User: The target is a TTHB210-like domain-containing protein from Alphaproteobacteria, and the binder is an 86-residue minibinder. How does the starting design sit on it?

Target: MKKALSLASALLASVSLTAFAGSADKSIVKSPPASPYQQVSKLVPLPDFLPGMGQLFVDPATLPAGPFLAYDHDKKLVSTIYMVPLKDINPDNSFDNLSAPGGNVDHVDVYYNAGHPGVGEPHAHIVMWHIPADKESRVAK

Starting design: NVELDKALLILLKWIYNDAFDYKMKDHDDDDIFDEFENMDFDDDDFDFDEFKKINWDDLDPEEYLLNLYKTMKKMEKYYKKLIKQQ

Structure prediction before any mutation:
């Protein structure tokens, strides 16, 4: 029996494993994403592009927490954002199994907004960036 | 639907505060919200046609912040009224 047949099987397995790494859902990689996502600036009167975050879409059924899909000026997905009331960040709660619909997550930022006088509504962001940190400037303005 | 309207009111406040925070980085006046709180918006209902005329890209930082504040306060009033009627 010849040994040449066993080498072909190893090559096929290697190719198959690389095909599944880091795939994003093609229905959301370019704005506008597919239903059920809706443009946030159509749900509430807002500037359509928000410096620092981008153009936002959300499934209204997930409001207010998200996930929100954020897009740059080239209509490319840059992040997935969850929003949480600051009061819910306490020992009695956890935020488990947060999905990243945008696929591969390069890094995560967690920060809060304390609110502003007369308009305060403290909340936190969990930002799953789908791009390297040095490319976050794509939504800066 | 009252549940959606409650969620939209929360979203309105969150996103407007985020827009304030980011734009405040370009503005050195710490007292600007004290100035806005002294303005009277009680008789002004939200007007979608007026909102659509705002060219956000042409506004200086103080004008941008003022338009965000005015819009947020009018929409807050609108959603609170809508929720109360349900």
């Amino acid at each position: 029996m010849k040994k040449a047949l066993s080498l072909a099987s190893a090559l096929l397995a290697s190719v198959s494993l690389t095909a599944f790494a880091g795939s994003a859902d093609k229905s959301i990689v370019k704005s506008p994403p597919a239903s059920p996502y809706q443009q946030v600036s159509k749900l509430v009167p807002l500037p359509d592009f928000l410096p620092g975050m981008g153009q936002l879409f959300v499934d209204p059924a997930t409001l207010p927490a998200g996930p929100f899909l954020a897009y740059d000026h080239d209509k490319k997905l840059v992040s997935t954002i969850y929003m949480v009331p600051l009061k819910d960040i306490n020992p009695d709660n956890s935020f488990d199994n947060l999905s990243a619909p945008g696929g591969n997550v390069d890094h995560v930022d967690v920060y809060y907004n304390a609110g502003h006088p007369g308009v305060g509504e403290p909340h936190a962001h969990i930002v799953m960036w789908h791009i390297p940190a040095d490319k976050e400037s794509r939504v800066a303005k | 639907n009252v549940e959606l309207d409650k969620a939209l009111l929360i979203l309105l406040k969150w996103i407007y505060n985020d827009a304030f925070d980011y734009k405040m980085k370009d503005h050195d006046d710490d007292d600007i919200f004290d100035e806005f709180e002294n303005m009277d918006f009680d008789d002004d209902d939200f007007d979608f046609d007026e909102f659509k005329k705002i060219n956000w890209d042409d506004l200086d930082p103080e004008e941008y912040l003022l338009n965000l504040y005015k819009t947020m306060k009018k929409m807050e009033k609108y959603y609170k009224k809508l929720i109360k009627q349900q």

Model: The complexes are computer models, and every binding outcome is a prediction drawn from them. The binder's first helix supplies most of the interface. Its Leu11, Trp14 and Ile15 cover a hydrophobic surface that includes target Leu46, Pro64, Phe68 and Met83. Binder Asp18 hydrogen-bonds to target Asn113, His123 and His125, while binder Lys13 forms a salt bridge with target Glu121. The second helix meets the target loop around His116, and the third and fourth gather around target Pro45.

User: What happens on changing binder tyrosine 22 to glutamine and phenylalanine 51 to glycine?

Model: This variant ranks far lower than the start. Tyr22 originally rests against target Pro51, Gly52 and Ala140, hydrogen-bonding to the Ala140 backbone, while Phe51 covers target Pro45 and Leu46. The variant cannot be placed reliably, so its contacts are unknown. Losing both rings plausibly removes support, but neither substitution can be blamed alone.

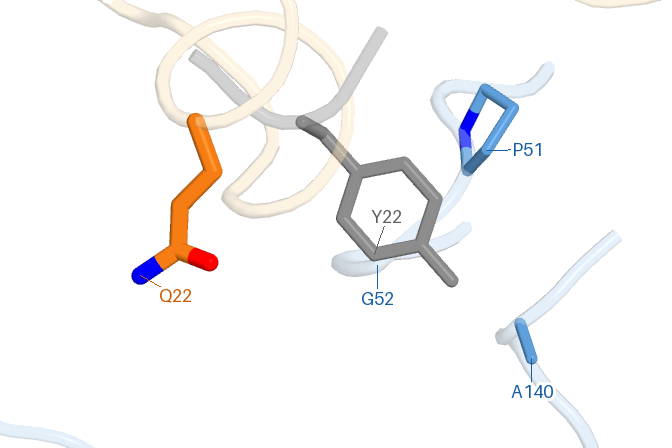
Tyrosine 22 (gray) to glutamine (orange), overlaid on the earlier pose, with target Pro51, Gly52 and Ala140 in blue. The close-ups each come from a single predicted structure, whose polar contacts are dashed; the description keeps to bonds found in a majority of the models.

User: What about methionine 24 to leucine?

Model: The predicted effect is neutral. Met24, on the first helix, has no consistent target contact, and leucine only grazes target His116. The start remains the best design so far.

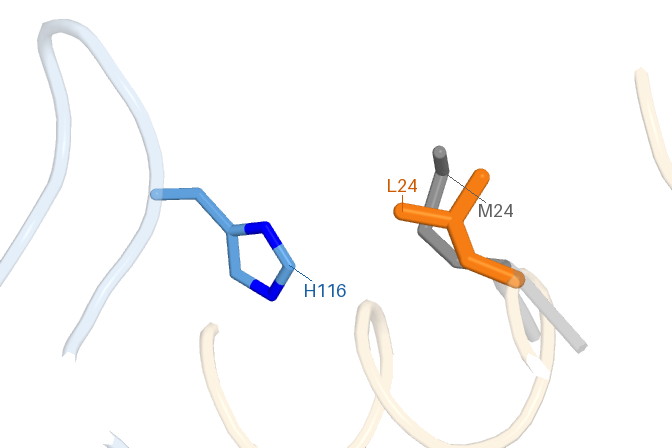
Methionine 24 to leucine, with target His116.

User: And leucine 12 to lysine with methionine 75 to isoleucine?

Model: Together they are expected to reduce affinity greatly. Leu12 lies against target Val44, and Met75, on the fourth helix, against target Pro45. No dependable binding arrangement emerges for the variant. A charge beside this nonpolar loop could be costly, as could a beta-branched side chain in a helix, but the effects are not separated.

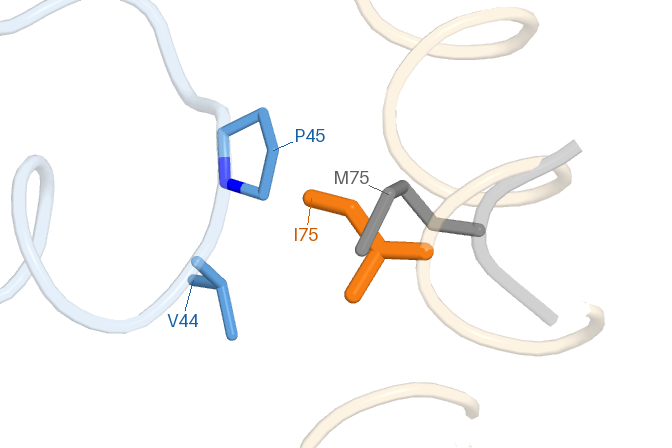
Methionine 75 to isoleucine, superimposed on the earlier pose, with target Val44 and Pro45.

User: How does tryptophan 14 to methionine fare?

Model: It ranks about the same and is not kept. Methionine retains the ring's contacts with target Pro64, Met83, Pro85, Glu121 and His123, though not Val84. Nearby, binder Lys13 loses its salt bridge and binder Leu11 reaches target Val44. A flexible hydrophobic chain seems able to fill much of this pocket.

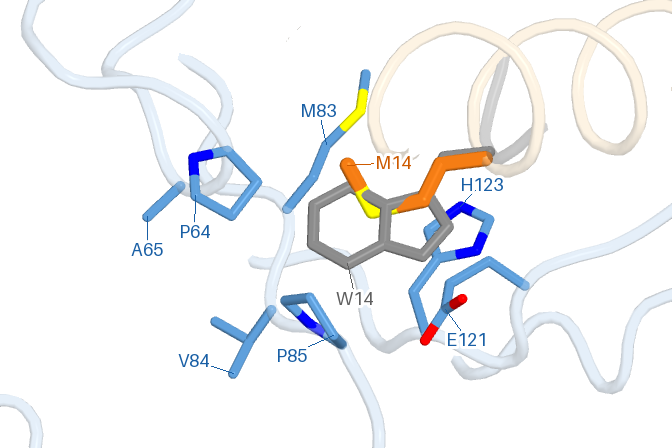
Tryptophan 14 to methionine, with target Pro64, Met83, Pro85 and His123.

User: What does phenylalanine 51 to tryptophan do?

Model: Predicted affinity hardly changes, so Phe51 stays. At this third-helix position, tryptophan still touches target Pro45 and adds a hydrogen bond to its backbone, but gives up target Leu46. The gain and loss may offset each other.

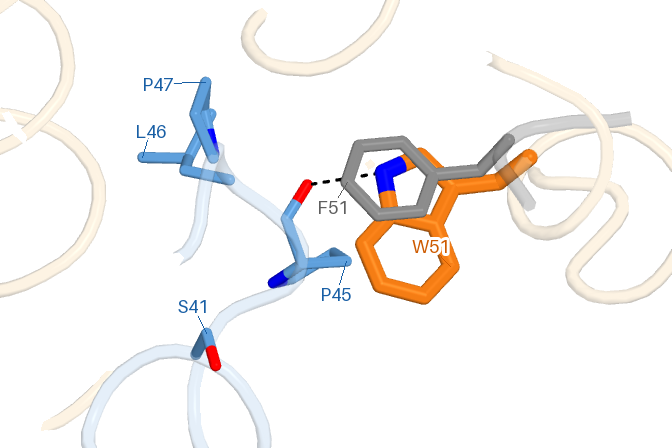
Phenylalanine 51 to tryptophan, with target Pro45, Leu46 and Pro47.

User: And isoleucine 10 to methionine?

Model: The ranking holds steady, and Ile10 stays. Both side chains reach from the first helix to target Pro64, apparently offering comparable nonpolar surfaces.

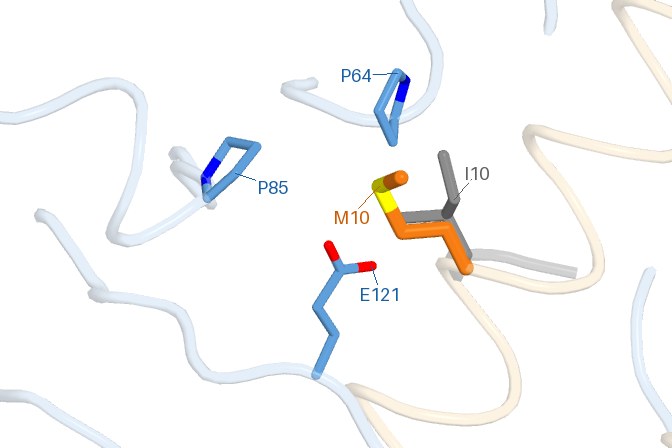
Isoleucine 10 to methionine, with target Pro64, Pro85 and Glu121.

User: What about phenylalanine 20 to aspartate?

Model: The predicted effect is strongly negative. Phe20 leans from the first helix onto target His116, which aspartate scarcely reaches. Binder Asn17 also loses its hydrogen bond to the target Val119 backbone, and binder Lys13 its salt bridge. Replacing a broad ring with a short, charged group probably loosens the fit along this loop.

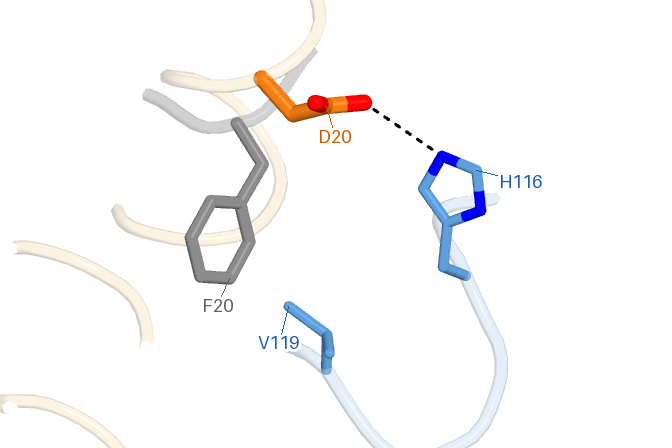
Phenylalanine 20 to aspartate, with target His116 and Val119.

User: And aspartate 21 to glutamine?

Model: It ranks level with the start and is set aside. Asp21 only brushes target Asn113 and His116, and glutamine only Asn113, suggesting that the charge contributes little.

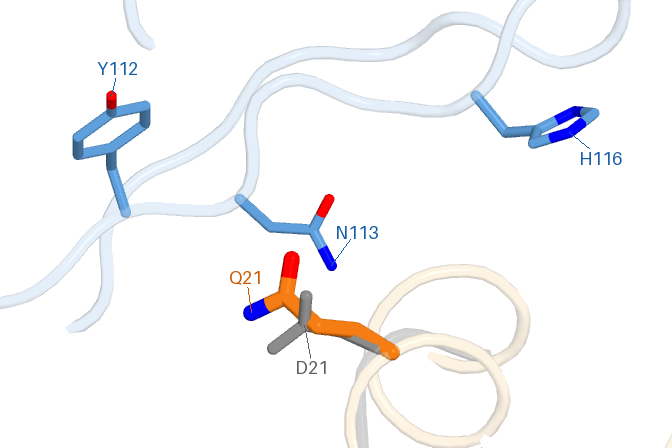
Aspartate 21 to glutamine, with target Tyr112, Asn113 and His116.

User: How does alanine 7 to valine compare?

Model: No real change in affinity is expected, so Ala7 stays. Early in the first helix, alanine touches target Leu63. The larger valine also reaches target Pro64, without evident benefit.

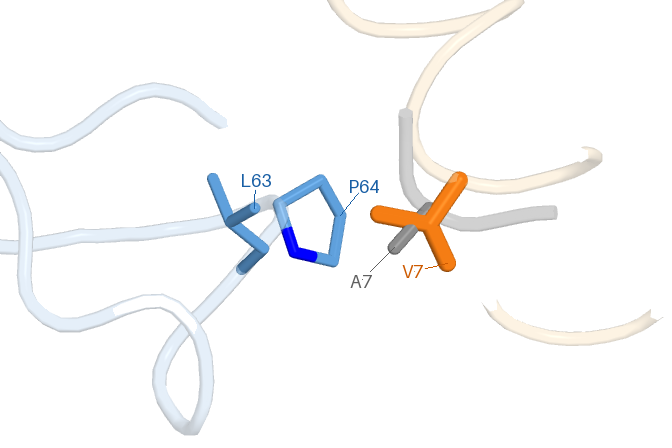
Alanine 7 to valine, with target Leu63 and Pro64.

User: What about lysine 23 to phenylalanine?

Model: This substitution is expected to enhance affinity, and the variant becomes the best design so far. Lys23 has no lasting target contact, whereas phenylalanine settles against target Pro51 and Lys141. Neighboring binder Tyr22 gains a hydrogen bond to the Lys141 backbone, although some contacts earlier in the helix are lost. The ring probably helps by extending the interface over proline and the hydrocarbon part of lysine.

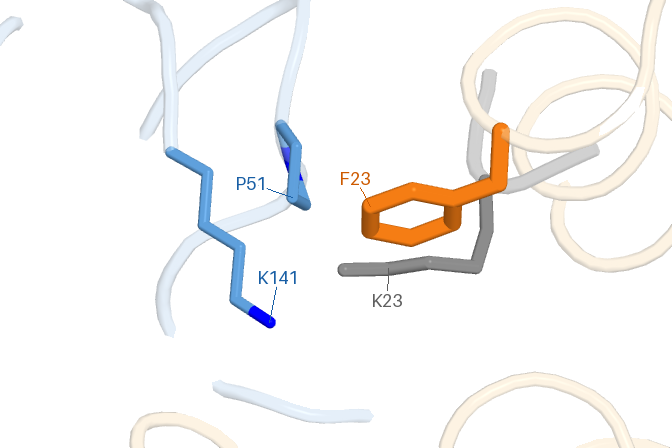
Lysine 23 to phenylalanine, with target Pro51 and Lys141.

User: With Phe23 carried forward, what does phenylalanine 48 to tryptophan do?

Model: Its predicted effect is negligible, and it is not adopted. Phe48, on the third helix, contacts target Pro45, and tryptophan extends to Val44 as well. Meanwhile, binder Asn17 shifts its hydrogen bond from the backbone of target Val119 to that of Gly120.

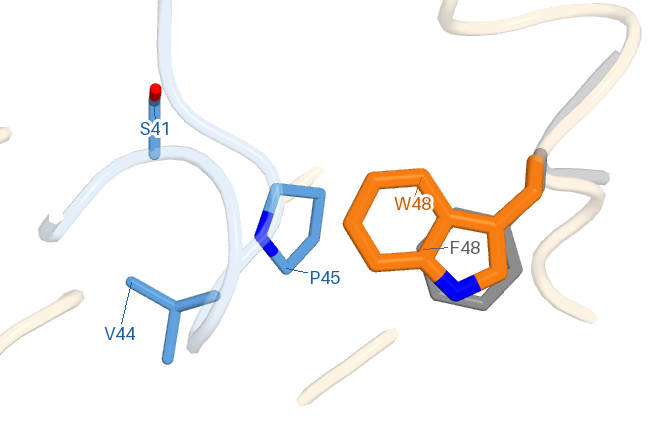
Phenylalanine 48 to tryptophan, with target Val44 and Pro45.

User: And tyrosine 22 to phenylalanine with leucine 68 to alanine?

Model: The pair ranks far lower than the best design so far. Phe22 still meets target Pro51 and Gly52 but, lacking the hydroxyl, loses the hydrogen bond to the target Lys141 backbone. Binder Phe23 and Leu59 also part from Lys141. On the fourth helix, alanine loses the contact Leu68 makes with target Pro47. Either substitution, or both, could be responsible.

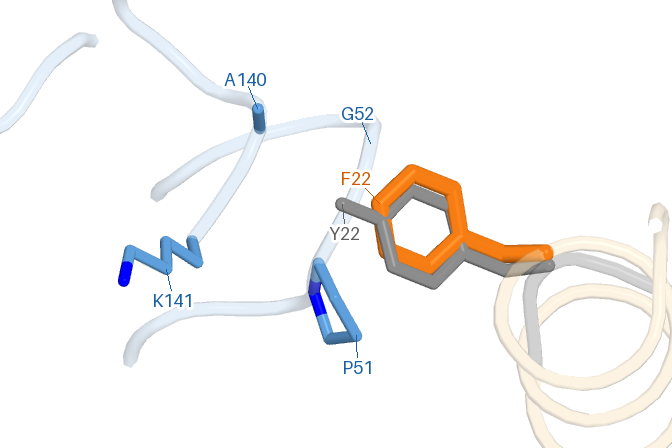
Tyrosine 22 to phenylalanine, with target Pro51, Gly52, Ala140 and Lys141.

User: What about tryptophan 14 to tyrosine with aspartate 30 to lysine?

Model: Expected affinity is about the same, and neither is kept. Tyrosine holds on to target Met83, Glu121 and His123 but loses Pro64, Val84, Pro85 and a hydrogen bond to the Glu121 backbone. On the second helix, Asp30 skims target Pro117, while lysine finds no steady partner. The contacts do not explain why these losses cost so little.

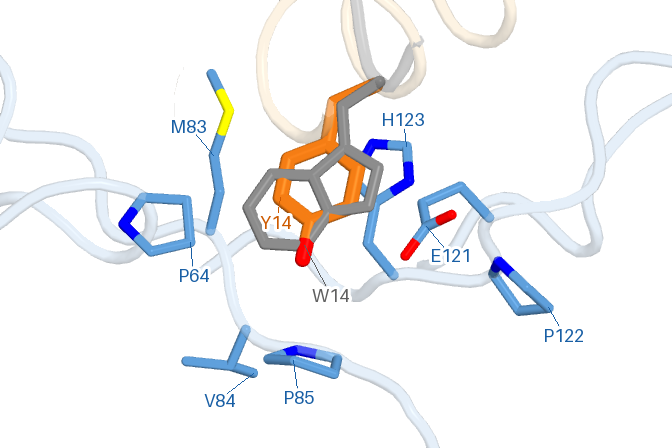
Tryptophan 14 to tyrosine, with target Pro64, Met83, Glu121 and His123.

User: How do alanine 19 to valine and phenylalanine 33 to alanine fare?

Model: The predicted effect is positive, and both join Phe23 in the best design so far. Valine reaches target Pro51, where Ala19 has no regular contact. On the second helix, Phe33 touches target Pro117 and Gly118, while alanine keeps only Pro117. Fuller nonpolar coverage of Pro51 may help, as may less bulk beside the other loop, but neither substitution is tested alone.

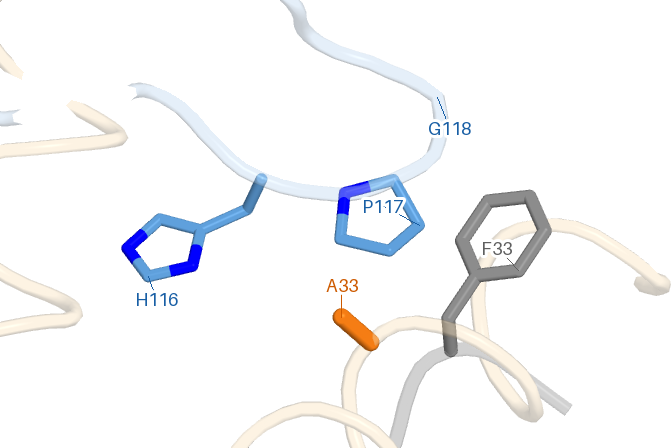
Phenylalanine 33 to alanine, with target His116, Pro117 and Gly118.

User: And leucine 4 to methionine with phenylalanine 36 to leucine?

Model: The variant ranks about equally and is left aside. Near the binder's N-terminus, Leu4 lightly touches target Pro60 and Leu63, and methionine sits more fully against Pro60. Binder position 36 has no consistent target contact with either side chain.

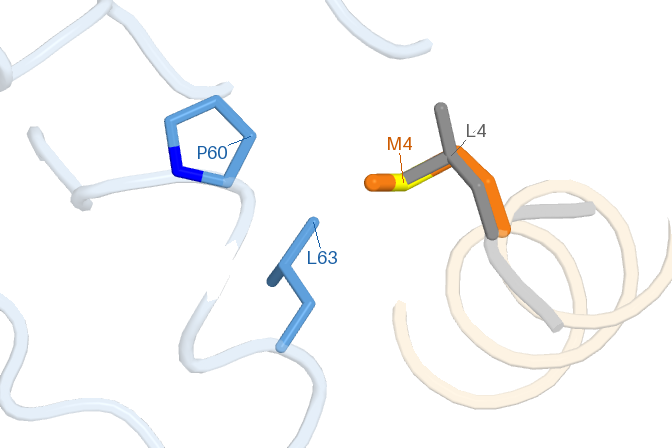
Leucine 4 to methionine, with target Pro60 and Leu63.

User: What does leucine 12 to valine do?

Model: It is expected to reduce affinity, so Leu12 stays. Leucine now rests on target Leu46, and valine touches both Val44 and Leu46. Binder Leu11 loses target Val40, but other contacts appear, so the contacts offer no clear explanation. Valine's weaker preference for helices is one possibility.

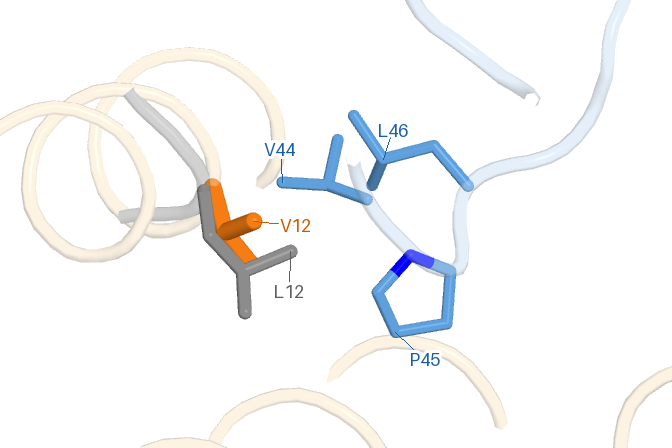
Leucine 12 to valine, with target Val44, Pro45 and Leu46.

User: What about tyrosine 22 to histidine?

Model: The ranking is essentially unchanged, and Tyr22 remains. Histidine preserves the contacts with target Pro51 and Gly52 and hydrogen-bonds to the backbone of Ala140 instead of Lys141. Binder Val19 and Phe23 lose some contact, yet a ring that can donate a hydrogen bond appears sufficient here.

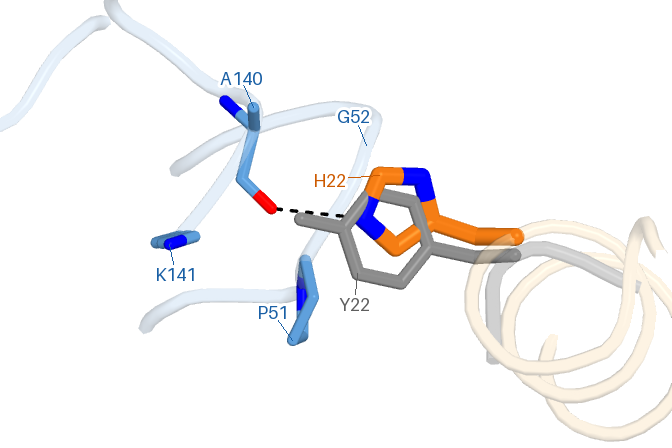
Tyrosine 22 to histidine, with target Pro51, Gly52, Ala140 and Lys141.

User: And aspartate 21 to alanine together with tyrosine 22 to histidine?

Model: The predicted effect is again neutral, and neither is carried forward. Histidine makes the same contacts as it does alone. In the best design so far, Asp21 hydrogen-bonds to target Asn113 and His116, whereas alanine merely grazes Asn113. Those bonds seem dispensable, perhaps because water can replace them.

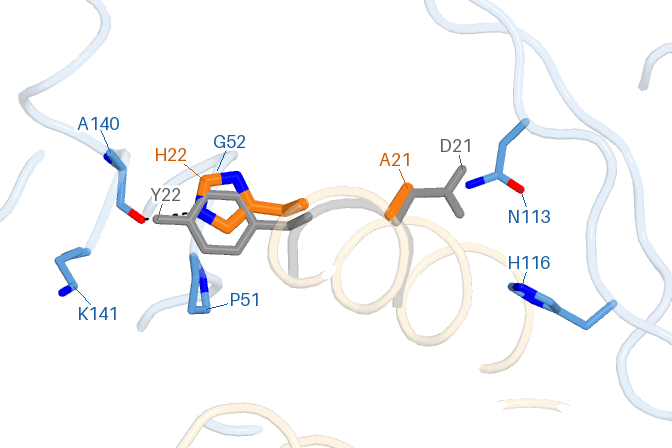
Tyrosine 22 to histidine and aspartate 21 to alanine, with target Pro51, Asn113, His116 and Ala140.

User: How about alanine 7 to glutamate with phenylalanine 20 to methionine?

Model: This variant ranks alongside the best design so far without replacing it. Glutamate keeps alanine's contacts with target Leu63 and Pro64, and methionine takes the ring's place against target His116. Given the aspartate result, binder position 20 seems to need nonpolar bulk, though not necessarily a ring.

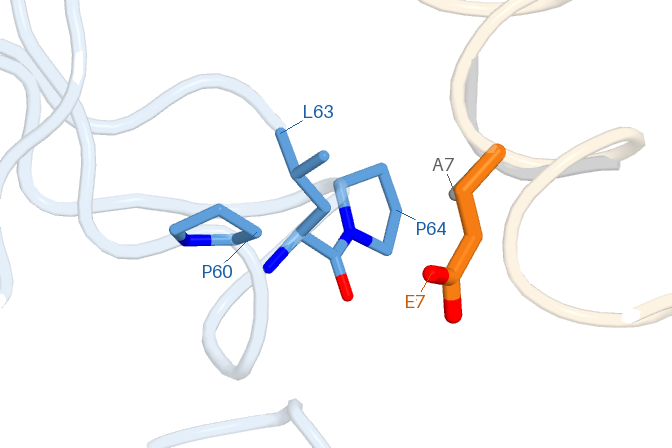
Alanine 7 to glutamate, with target Pro60, Leu63 and Pro64.

User: Which design is best overall?

Model: It is the one combining alanine 19 to valine, lysine 23 to phenylalanine and phenylalanine 33 to alanine. It ranks far higher than the start, and its interface is predicted with confidence.

Final design: NVELDKALLILLKWIYNDVFDYFMKDHDDDDIADEFENMDFDDDDFDFDEFKKINWDDLDPEEYLLNLYKTMKKMEKYYKKLIKQQ

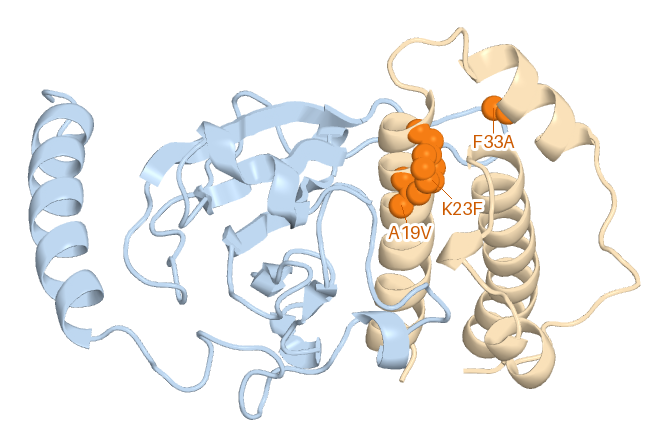
The final complex, with the target pale blue, the binder pale orange and side chains that differ from the start as orange spheres.

User: What does this target want from a binder?

Model: The predictions favor a largely hydrophobic helix face with well-placed polar groups. Binder Leu11, Trp14 and Ile15 cover the nonpolar surface, while binder Lys13, Asn17 and Asp18 pair with target Glu121, the Val119 backbone, and His123 and His125, respectively. Of these binder positions, only 14 is varied, and it accepts methionine or tyrosine. Binder Phe51, Trp56 and Met75 add coverage around target Pro45 and Pro47.

Both higher-ranking variants add nonpolar contact at target Pro51, through binder Phe23 or through Val19, the latter introduced alongside Ala33. Elsewhere on the binder, the predictions favor leucine at 12, a sizable nonpolar side chain at 20, and a hydrogen-bonding ring at 22. Positions 7 and 21 are more permissive, and tryptophan at 48 or 51 brings no clear gain.

They disfavor aspartate at 20 and valine at 12. They also strongly disfavor binder Gln22 with Gly51, Lys12 with Ile75, and Phe22 with Ala68, although those warnings apply to each pair as a whole.